# A nanobody against MutT from Chloroflexota

The starting design is a 117-residue nanobody that sits against a helix and neighbouring loops of its target, the DNA mismatch repair protein MutT from Chloroflexota.

Target sequence: MAKKSQNNFCSKCGYKLESIHNTQTSEFNCKKCNSTFYLDPKVAAVVIVKKQDKILLVKRSIEPHLGKWSLLSGYVNRGEKVEEAAIREVKEEVHIDVSITELQGVYSGLSPVVIVVFHAVHNSGELSISNEVSDFKWVKNEEIPELPFIYDQEIIKDYLLRIQNN

Starting nanobody: QVQLVESGGGLVQSGDSLRLSCTASGRIENFLYVGWYRQAPGKRRELVADITRDGRIKYADSVKGRFTISRDNTKDTVYLQMNSLKPEDTAVYYCNALKKGRYKLYWGKGTQVTVSS

The two are predicted to dock like this:
Amino acid sequence: MAKKSQNNFCSKCGYKLESIHNTQTSEFNCKKCNSTFYLDPKVAAVVIVKKQDKILLVKRSIEPHLGKWSLLSGYVNRGEKVEEAAIREVKEEVHIDVSITELQGVYSGLSPVVIVVFHAVHNSGELSISNEVSDFKWVKNEEIPELPFIYDQEIIKDYLLRIQNN
Amino acid sequence: QVQLVESGGGLVQSGDSLRLSCTASGRIENFLYVGWYRQAPGKRRELVADITRDGRIKYADSVKGRFTISRDNTKDTVYLQMNSLKPEDTAVYYCNALKKGRYKLYWGKGTQVTVSS
């Protein structure tokens, strides 16, 4: 997932705004036109693509965390089902078709992004890089490296607990 | 090779308290999560409580207000204070930890807690 510039412009009048980062609900006023705007949380799908005792990691070629290994992920579009976003992002980033097998859970409260985590299995297609992915690898469950996003440690903990219980 | 050793289990009556301890053979601050799971006969292992390296705590709904998790980094130990015990708390309690660096789960051997009515 890429993070855009922190600078914002009023959608009513185009005046440049400074971010207001203080509160449970992010809001700001345009001091030129006195409009009040609310910052909605973003929703992202994260996909654990499984193959036997391994999961798929990708090397990021975009910010944030350029050059780090991560799980496949992307924002959910307005009007898009979250499981369809998961499938689409896998197709866009590494060009394979997957089937969702399970919802692992929802992770929130530590960032402005709400994370929905799915498990998936490979159906068809061959892995290849994209504009967002510079490399990929299948990693054994015992060898998953530390991943860069704030929710990743909880996501991987929950994943490992699930596969050990089954 | 990290080992997690639980202690403090036993047989108690409904309403009693117990304190479980989990001592790590390595530095407990090297773990992203340390906590307690339990498994009753015929049931799946479930979270009881965990505590993150930065101090965030999570409890199962069934134990909130009765159980308290805490950590002592100088003794490399995590505690579970269990108050107002009920027969449905009967289970084997396992210490669990997720190591930083390479995500690896470690489990203790478990300690039995039995609560009689």

Numbering runs sequentially along each chain and follows no antibody scheme. All structures are computed, and each outcome comes from comparing predicted interfaces, with nothing measured.

The binder's CDR3 lies along a target loop, where its Gly101 and Tyr103 form backbone hydrogen bonds with target Glu146 and Ile144, respectively. Binder Leu32 and Tyr33 in CDR1, Asp50 in CDR2 and Leu98 in CDR3 meet the target helix around Gln153 and Lys157. Farther along, binder Tyr37, Leu105 and Trp107 gather around target Leu161.

Each mutant carries one or two replacements in the binder. It is built from, and compared with, the incumbent, meaning the best design so far.

## The target helix and its neighbouring loops

Is the mutant with Asp50→Lys and Lys100→Met predicted to weaken or strengthen association with the target? It weakens it greatly. Binder Asp50 forms a salt bridge with target Lys157, while binder Lys100 only grazes target Glu146. The mutant cannot be placed reliably. Turning an attractive pair into two positive charges is a likely cause, although neither replacement is tested alone.

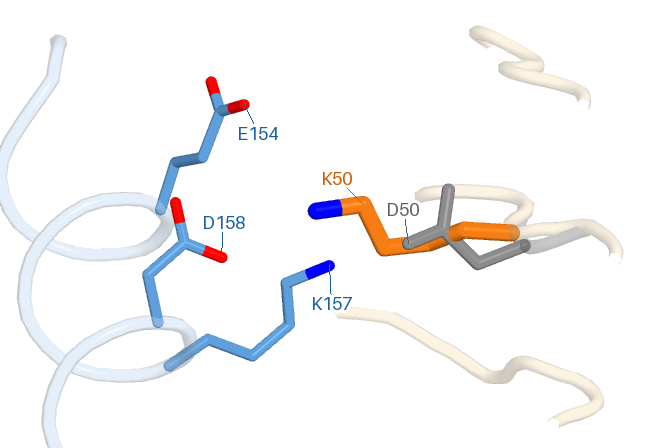
Asp50→Lys is laid onto the incumbent's pose, with the old side chain gray, the new one orange, and target Glu154, Lys157 and Asp158 blue. The close-ups each come from a single predicted structure, whose polar contacts are dashed; the discussion ignores those that don't recur across predictions.

Would Leu105→Tyr be expected to disrupt binding? Yes, severely. Binder Leu105 rests against Leu160, Leu161 and Gln164 on the target helix, and no dependable arrangement emerges with tyrosine. This largely nonpolar patch probably suits a compact aliphatic group better than a long ring with a polar tip.

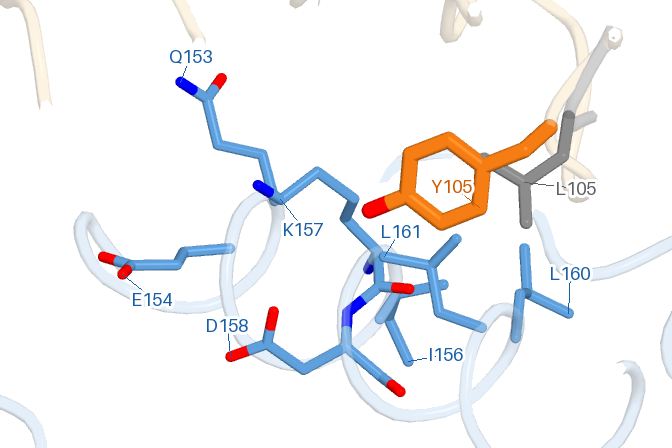
Leu105→Tyr is laid onto the incumbent's pose beside target residues including Lys157, Leu160 and Leu161.

Is predicted binding enhanced by Gly101→Phe? No, it is sharply diminished. Binder Gly101 pairs backbone to backbone with target Glu146, whereas the mutant's position is uncertain. Glycine takes little room and allows unusual backbone angles, so a bulky ring may crowd or reshape this part of CDR3.

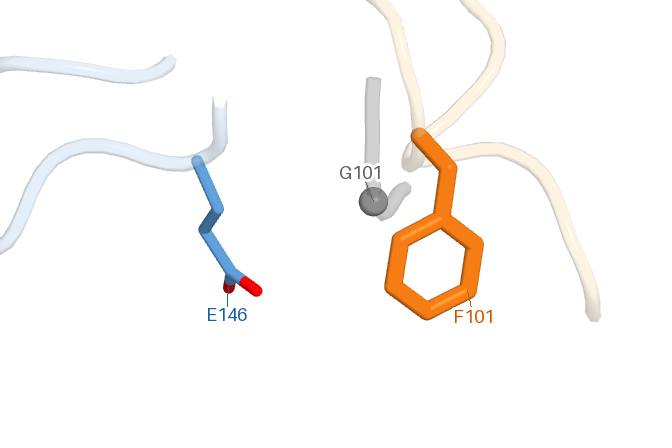
Gly101→Phe is shown with target Glu146.

Is modelled binding diminished in the Leu98→Tyr mutant? Yes, by a wide margin. Binder Leu98 lies against target Lys157, whose long hydrocarbon stem can support nonpolar packing. The mutant gives no trustworthy contacts, but one possibility is that tyrosine's hydroxyl lacks room or a hydrogen-bonding partner here.

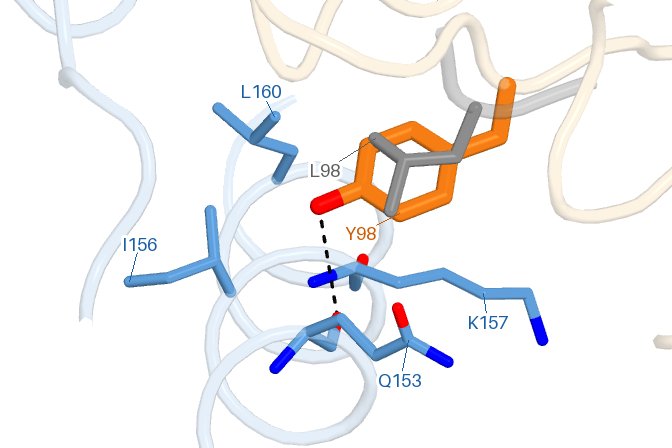
Leu98→Tyr appears among target Gln153, Ile156, Lys157 and Leu160.

What do Leu32→Asn and Arg56→Gly together do to predicted affinity? They lower it steeply. In the incumbent, Leu32 touches target Gln153, and Arg56 in CDR2 touches target Leu110. The mutant has no reliable pose. Making one side chain polar and removing the other may cost packing at both sites, but their shares cannot be separated.

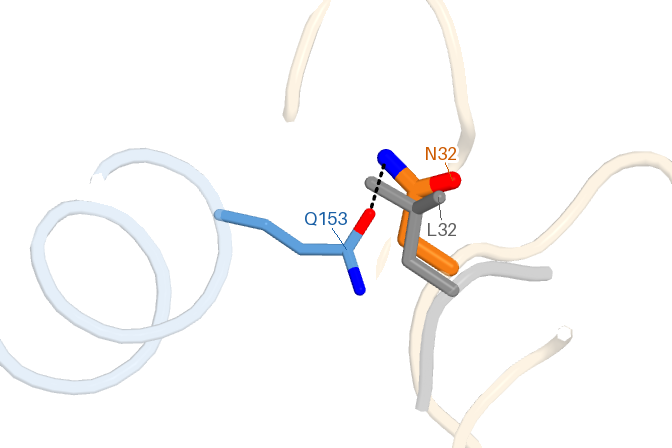
Leu32→Asn is drawn beside target Gln153.

Is predicted binding gained or reduced with Tyr33→Asn and Arg56→Gln? It is reduced. Binder Tyr33 covers target Gln153, Glu154 and Lys157, and binder Arg56 meets target Leu110. Where the shorter amides would sit is unclear, so the contacts do not reveal which replacement is responsible.

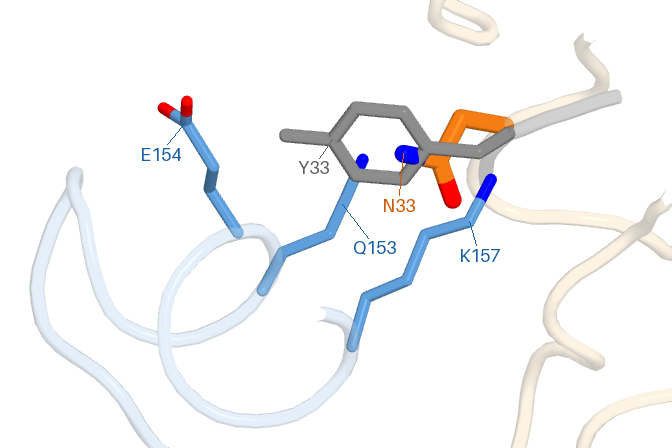
Tyr33→Asn is shown with target Gln153, Glu154 and Lys157.

## CDR3 and the CDR2 contact

Does Gly101→Asp weaken or strengthen the modelled association? It weakens it greatly. The glycine's backbone bond to target Glu146 gives way to an uncertain placement. Adding any side chain may strain this stretch, and a negative charge near the glutamate could compound the problem.

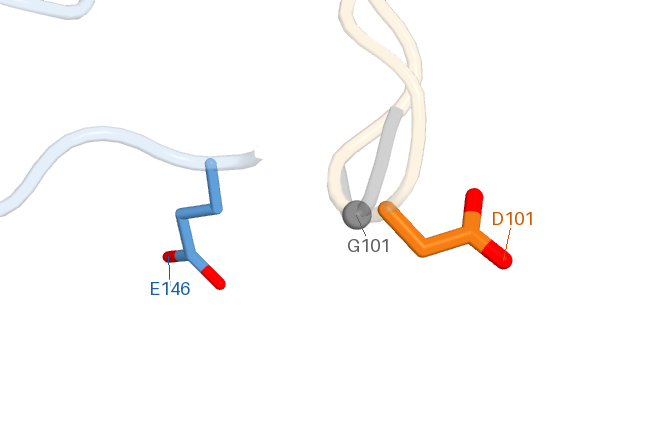
Gly101→Asp appears next to target Glu146.

Would Leu98→Phe disrupt binding? No, predicted binding looks undisturbed. Phenylalanine keeps leucine's contact with target Lys157 and also reaches target Gln153 and Ile156. Meanwhile, binder Arg102 loses its hydrogen bond to the backbone of target Glu143, perhaps offsetting the added packing. Since a ring fits, tyrosine's trouble here probably lies in its hydroxyl. The starting design remains the incumbent.

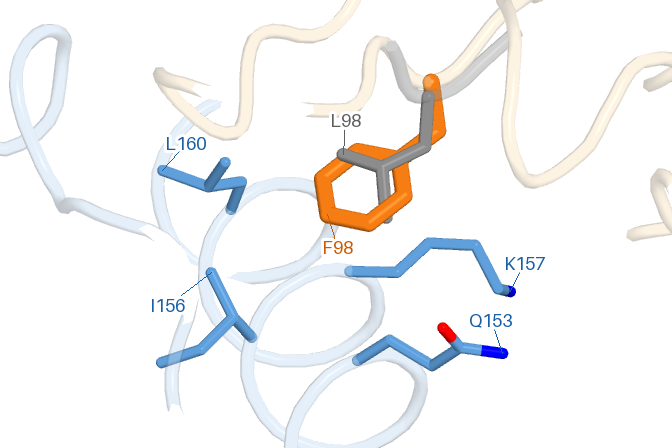
Leu98→Phe is drawn among target Gln153, Ile156, Lys157 and Leu160.

Is computed binding enhanced by Gly101→Ser? No, it is much diminished. The incumbent's backbone pairing with target Glu146 again has no dependable counterpart in the mutant. Serine is small and neutral, which suggests that large bulk or charge is not needed to upset this position.

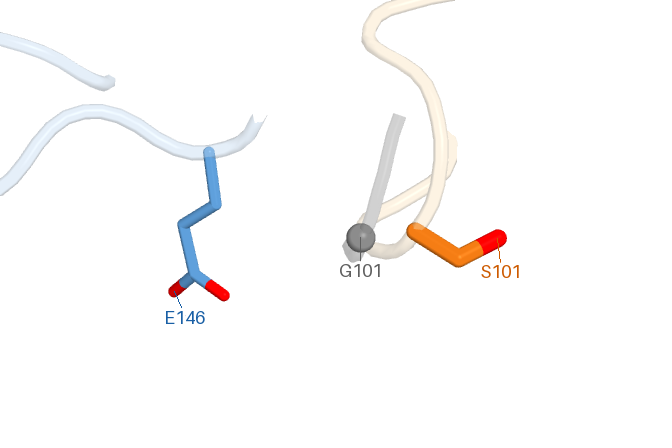
Gly101→Ser is shown beside target Glu146.

Is predicted binding diminished in the mutant with Arg56→Asn and Leu105→Asp? Yes, drastically. The original residues touch target Leu110 and the patch of target Leu160, Leu161 and Gln164, respectively, and the new contacts are unresolved. Burying a carboxylate against leucines is generally costly, though the replacement at binder position 56 may also contribute.

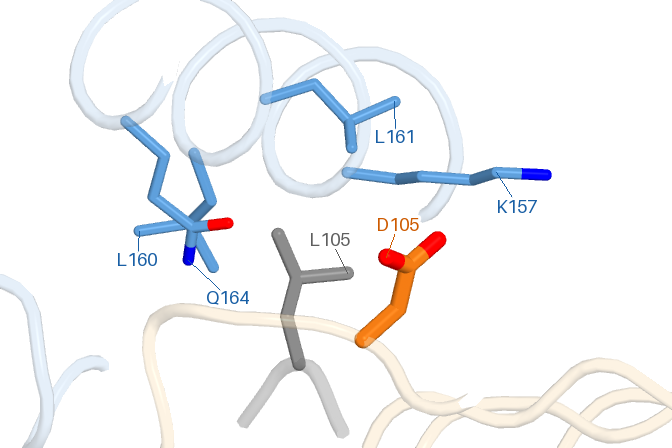
Leu105→Asp appears with target Lys157, Leu160, Leu161 and Gln164.

What does Arg56→Glu do to expected affinity? It lowers it. The arginine leans on target Leu110, while the glutamate mutant cannot be positioned with confidence. A shorter side chain may pack less well, or the reversed charge may be unwelcome near a site rich in acidic residues.

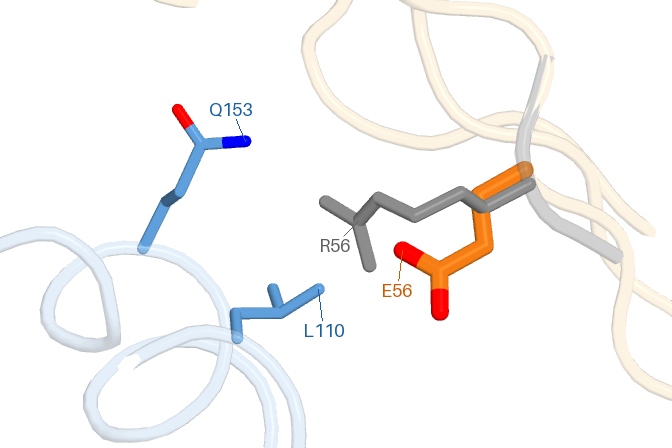
Arg56→Glu is drawn with target Leu110 and Gln153.

Is modelled binding gained or reduced with Gly101→Asn? It is reduced, though less severely than with the other replacements here. Whether the backbone bond to target Glu146 survives is uncertain. Asparagine tolerates glycine-like backbone angles better than most residues, so the milder loss would fit a requirement for loop shape.

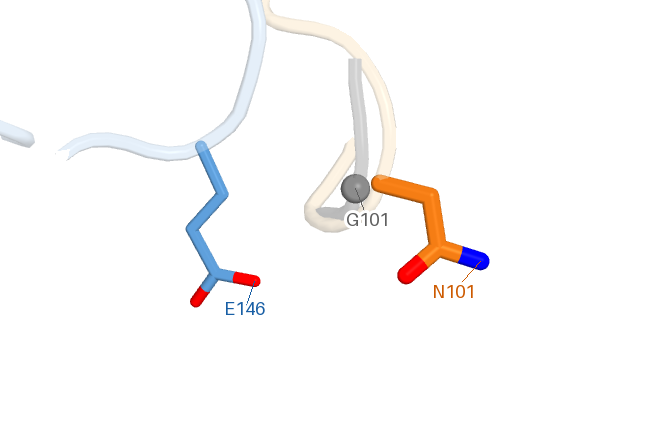
Gly101→Asn is shown next to target Glu146.

## Around target Lys157 and Glu146

Do Tyr33→Ser and Leu98→Phe together weaken or strengthen the predicted association? They strengthen it, and this mutant becomes the incumbent. Binder Ser33 exchanges tyrosine's broad packing for a hydrogen bond to target Lys157, while binder Phe98 touches target Gln153 as well as Lys157. Elsewhere, binder Arg44 gains a hydrogen bond to the backbone of target Asn165. Binder Arg56 leaves target Leu110, and binder Arg102 loses its bond to the backbone of target Glu143.

Because Phe98 alone makes little difference, the gain appears to need Ser33, either by itself or in partnership. The small serine may leave the ring more room to settle.

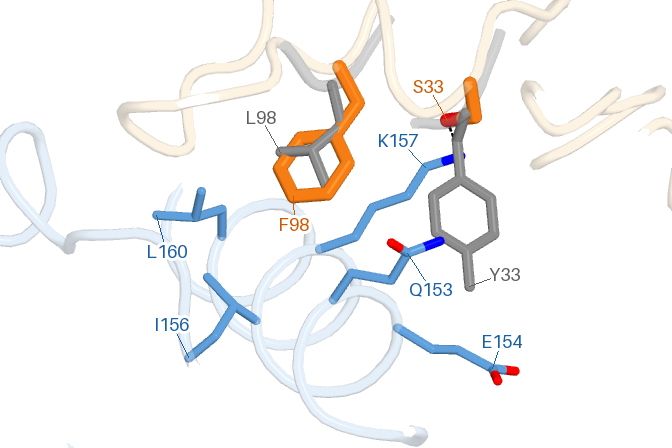
Tyr33→Ser and Leu98→Phe appear with target Gln153, Glu154, Ile156, Lys157 and Leu160.

Would Lys100→Gly disrupt binding? No, it enhances predicted binding and is carried forward. In the current incumbent, Lys100 rests against target Glu146, which glycine only brushes. Reduced contact does not explain the gain, but extra backbone freedom might let CDR3 sit more comfortably.

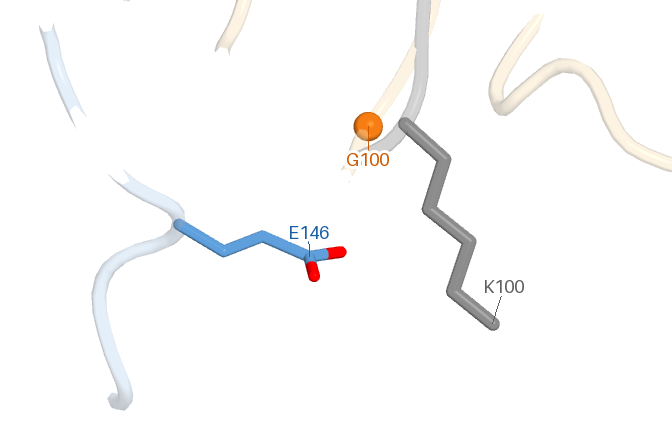
Lys100→Gly is drawn beside target Glu146.

Is predicted binding enhanced by Arg102→Pro? Yes, and proline joins the incumbent's CDR3. Both side chains lie against target Glu143, while binder Gly101 loses its backbone hydrogen bonding to target Glu146. The contacts offer no clear reason for the improvement, although proline may hold the loop in a favorable shape. The result also suggests that the earlier sensitivity of Gly101 involves more than its hydrogen bond.

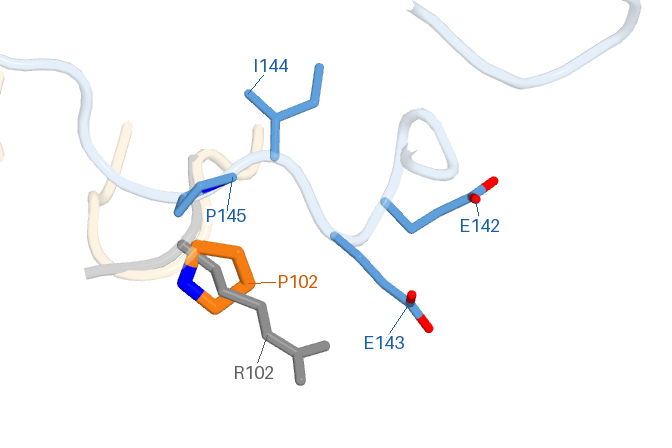
Arg102→Pro is shown with target Glu142, Glu143, Ile144 and Pro145.

Is computed binding diminished in the Ser33→Lys mutant? Yes, so serine stays. In place of serine's hydrogen bond, the new lysine presses against target Lys157 and brings like charges together. Binder Asp50 loses its salt bridge to that target lysine, and the backbone of binder Arg45 loses a hydrogen bond to target Asn165. Repulsion is the likely explanation.

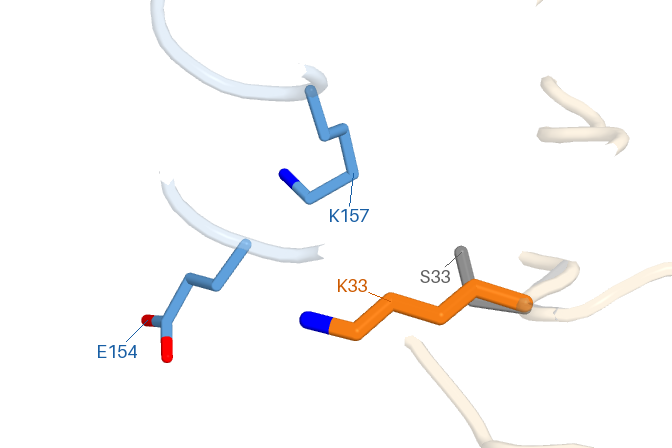
Ser33→Lys appears beside target Glu154 and Lys157.

What does Gly100→Ser do to predicted affinity? Nothing meaningful; it holds steady, and the incumbent keeps glycine. Serine makes fuller contact with target Glu146 than glycine does, without evident benefit. This position seems to accept either small residue.

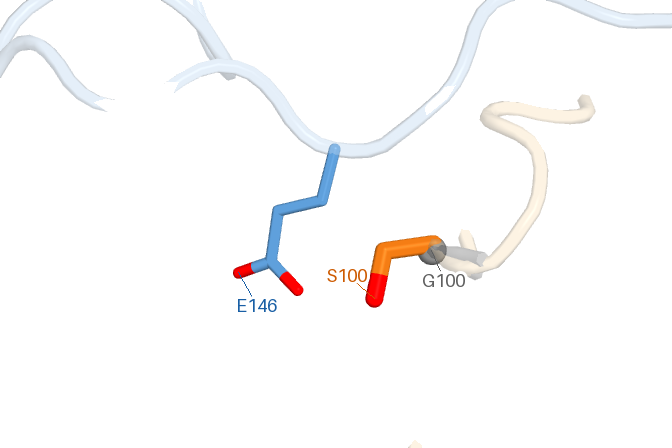
Gly100→Ser is drawn with target Glu146.

## The whole interface

The best design carries Tyr33→Ser, Leu98→Phe, Lys100→Gly and Arg102→Pro. It is predicted to bind far better than the starting design, and its interface is modelled with confidence.

Final nanobody: QVQLVESGGGLVQSGDSLRLSCTASGRIENFLSVGWYRQAPGKRRELVADITRDGRIKYADSVKGRFTISRDNTKDTVYLQMNSLKPEDTAVYYCNAFKGGPYKLYWGKGTQVTVSS

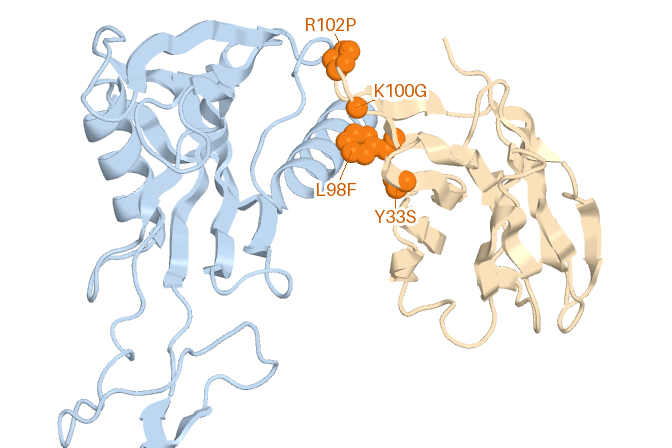
The final complex shows the target in pale blue and the binder in pale orange, with side chains that differ from the start as orange spheres.

The predictions favor a binder that surrounds target Lys157 with complementary chemistry: an acid at binder position 50, a small hydrogen-bonding residue at 33, and a nonpolar side chain at 98, where phenylalanine also reaches target Gln153 alongside binder Leu32. Around target Leu161, they favor keeping binder Leu105 together with the framework aromatics Tyr37 and Trp107. Binder Tyr103 spans the target loop and helix through packing and hydrogen bonds. These three aromatics are never replaced, so their importance is inferred from contacts alone.

Along the target loop, the favored CDR3 has a small residue at 100, glycine at 101 and proline at 102, with shape apparently mattering more than added contacts. The binder features to avoid are positive charge near target Lys157, tyrosine at 98 or 105, glutamate at 56, a side chain at 101, and probably an acid against the target's leucine patch.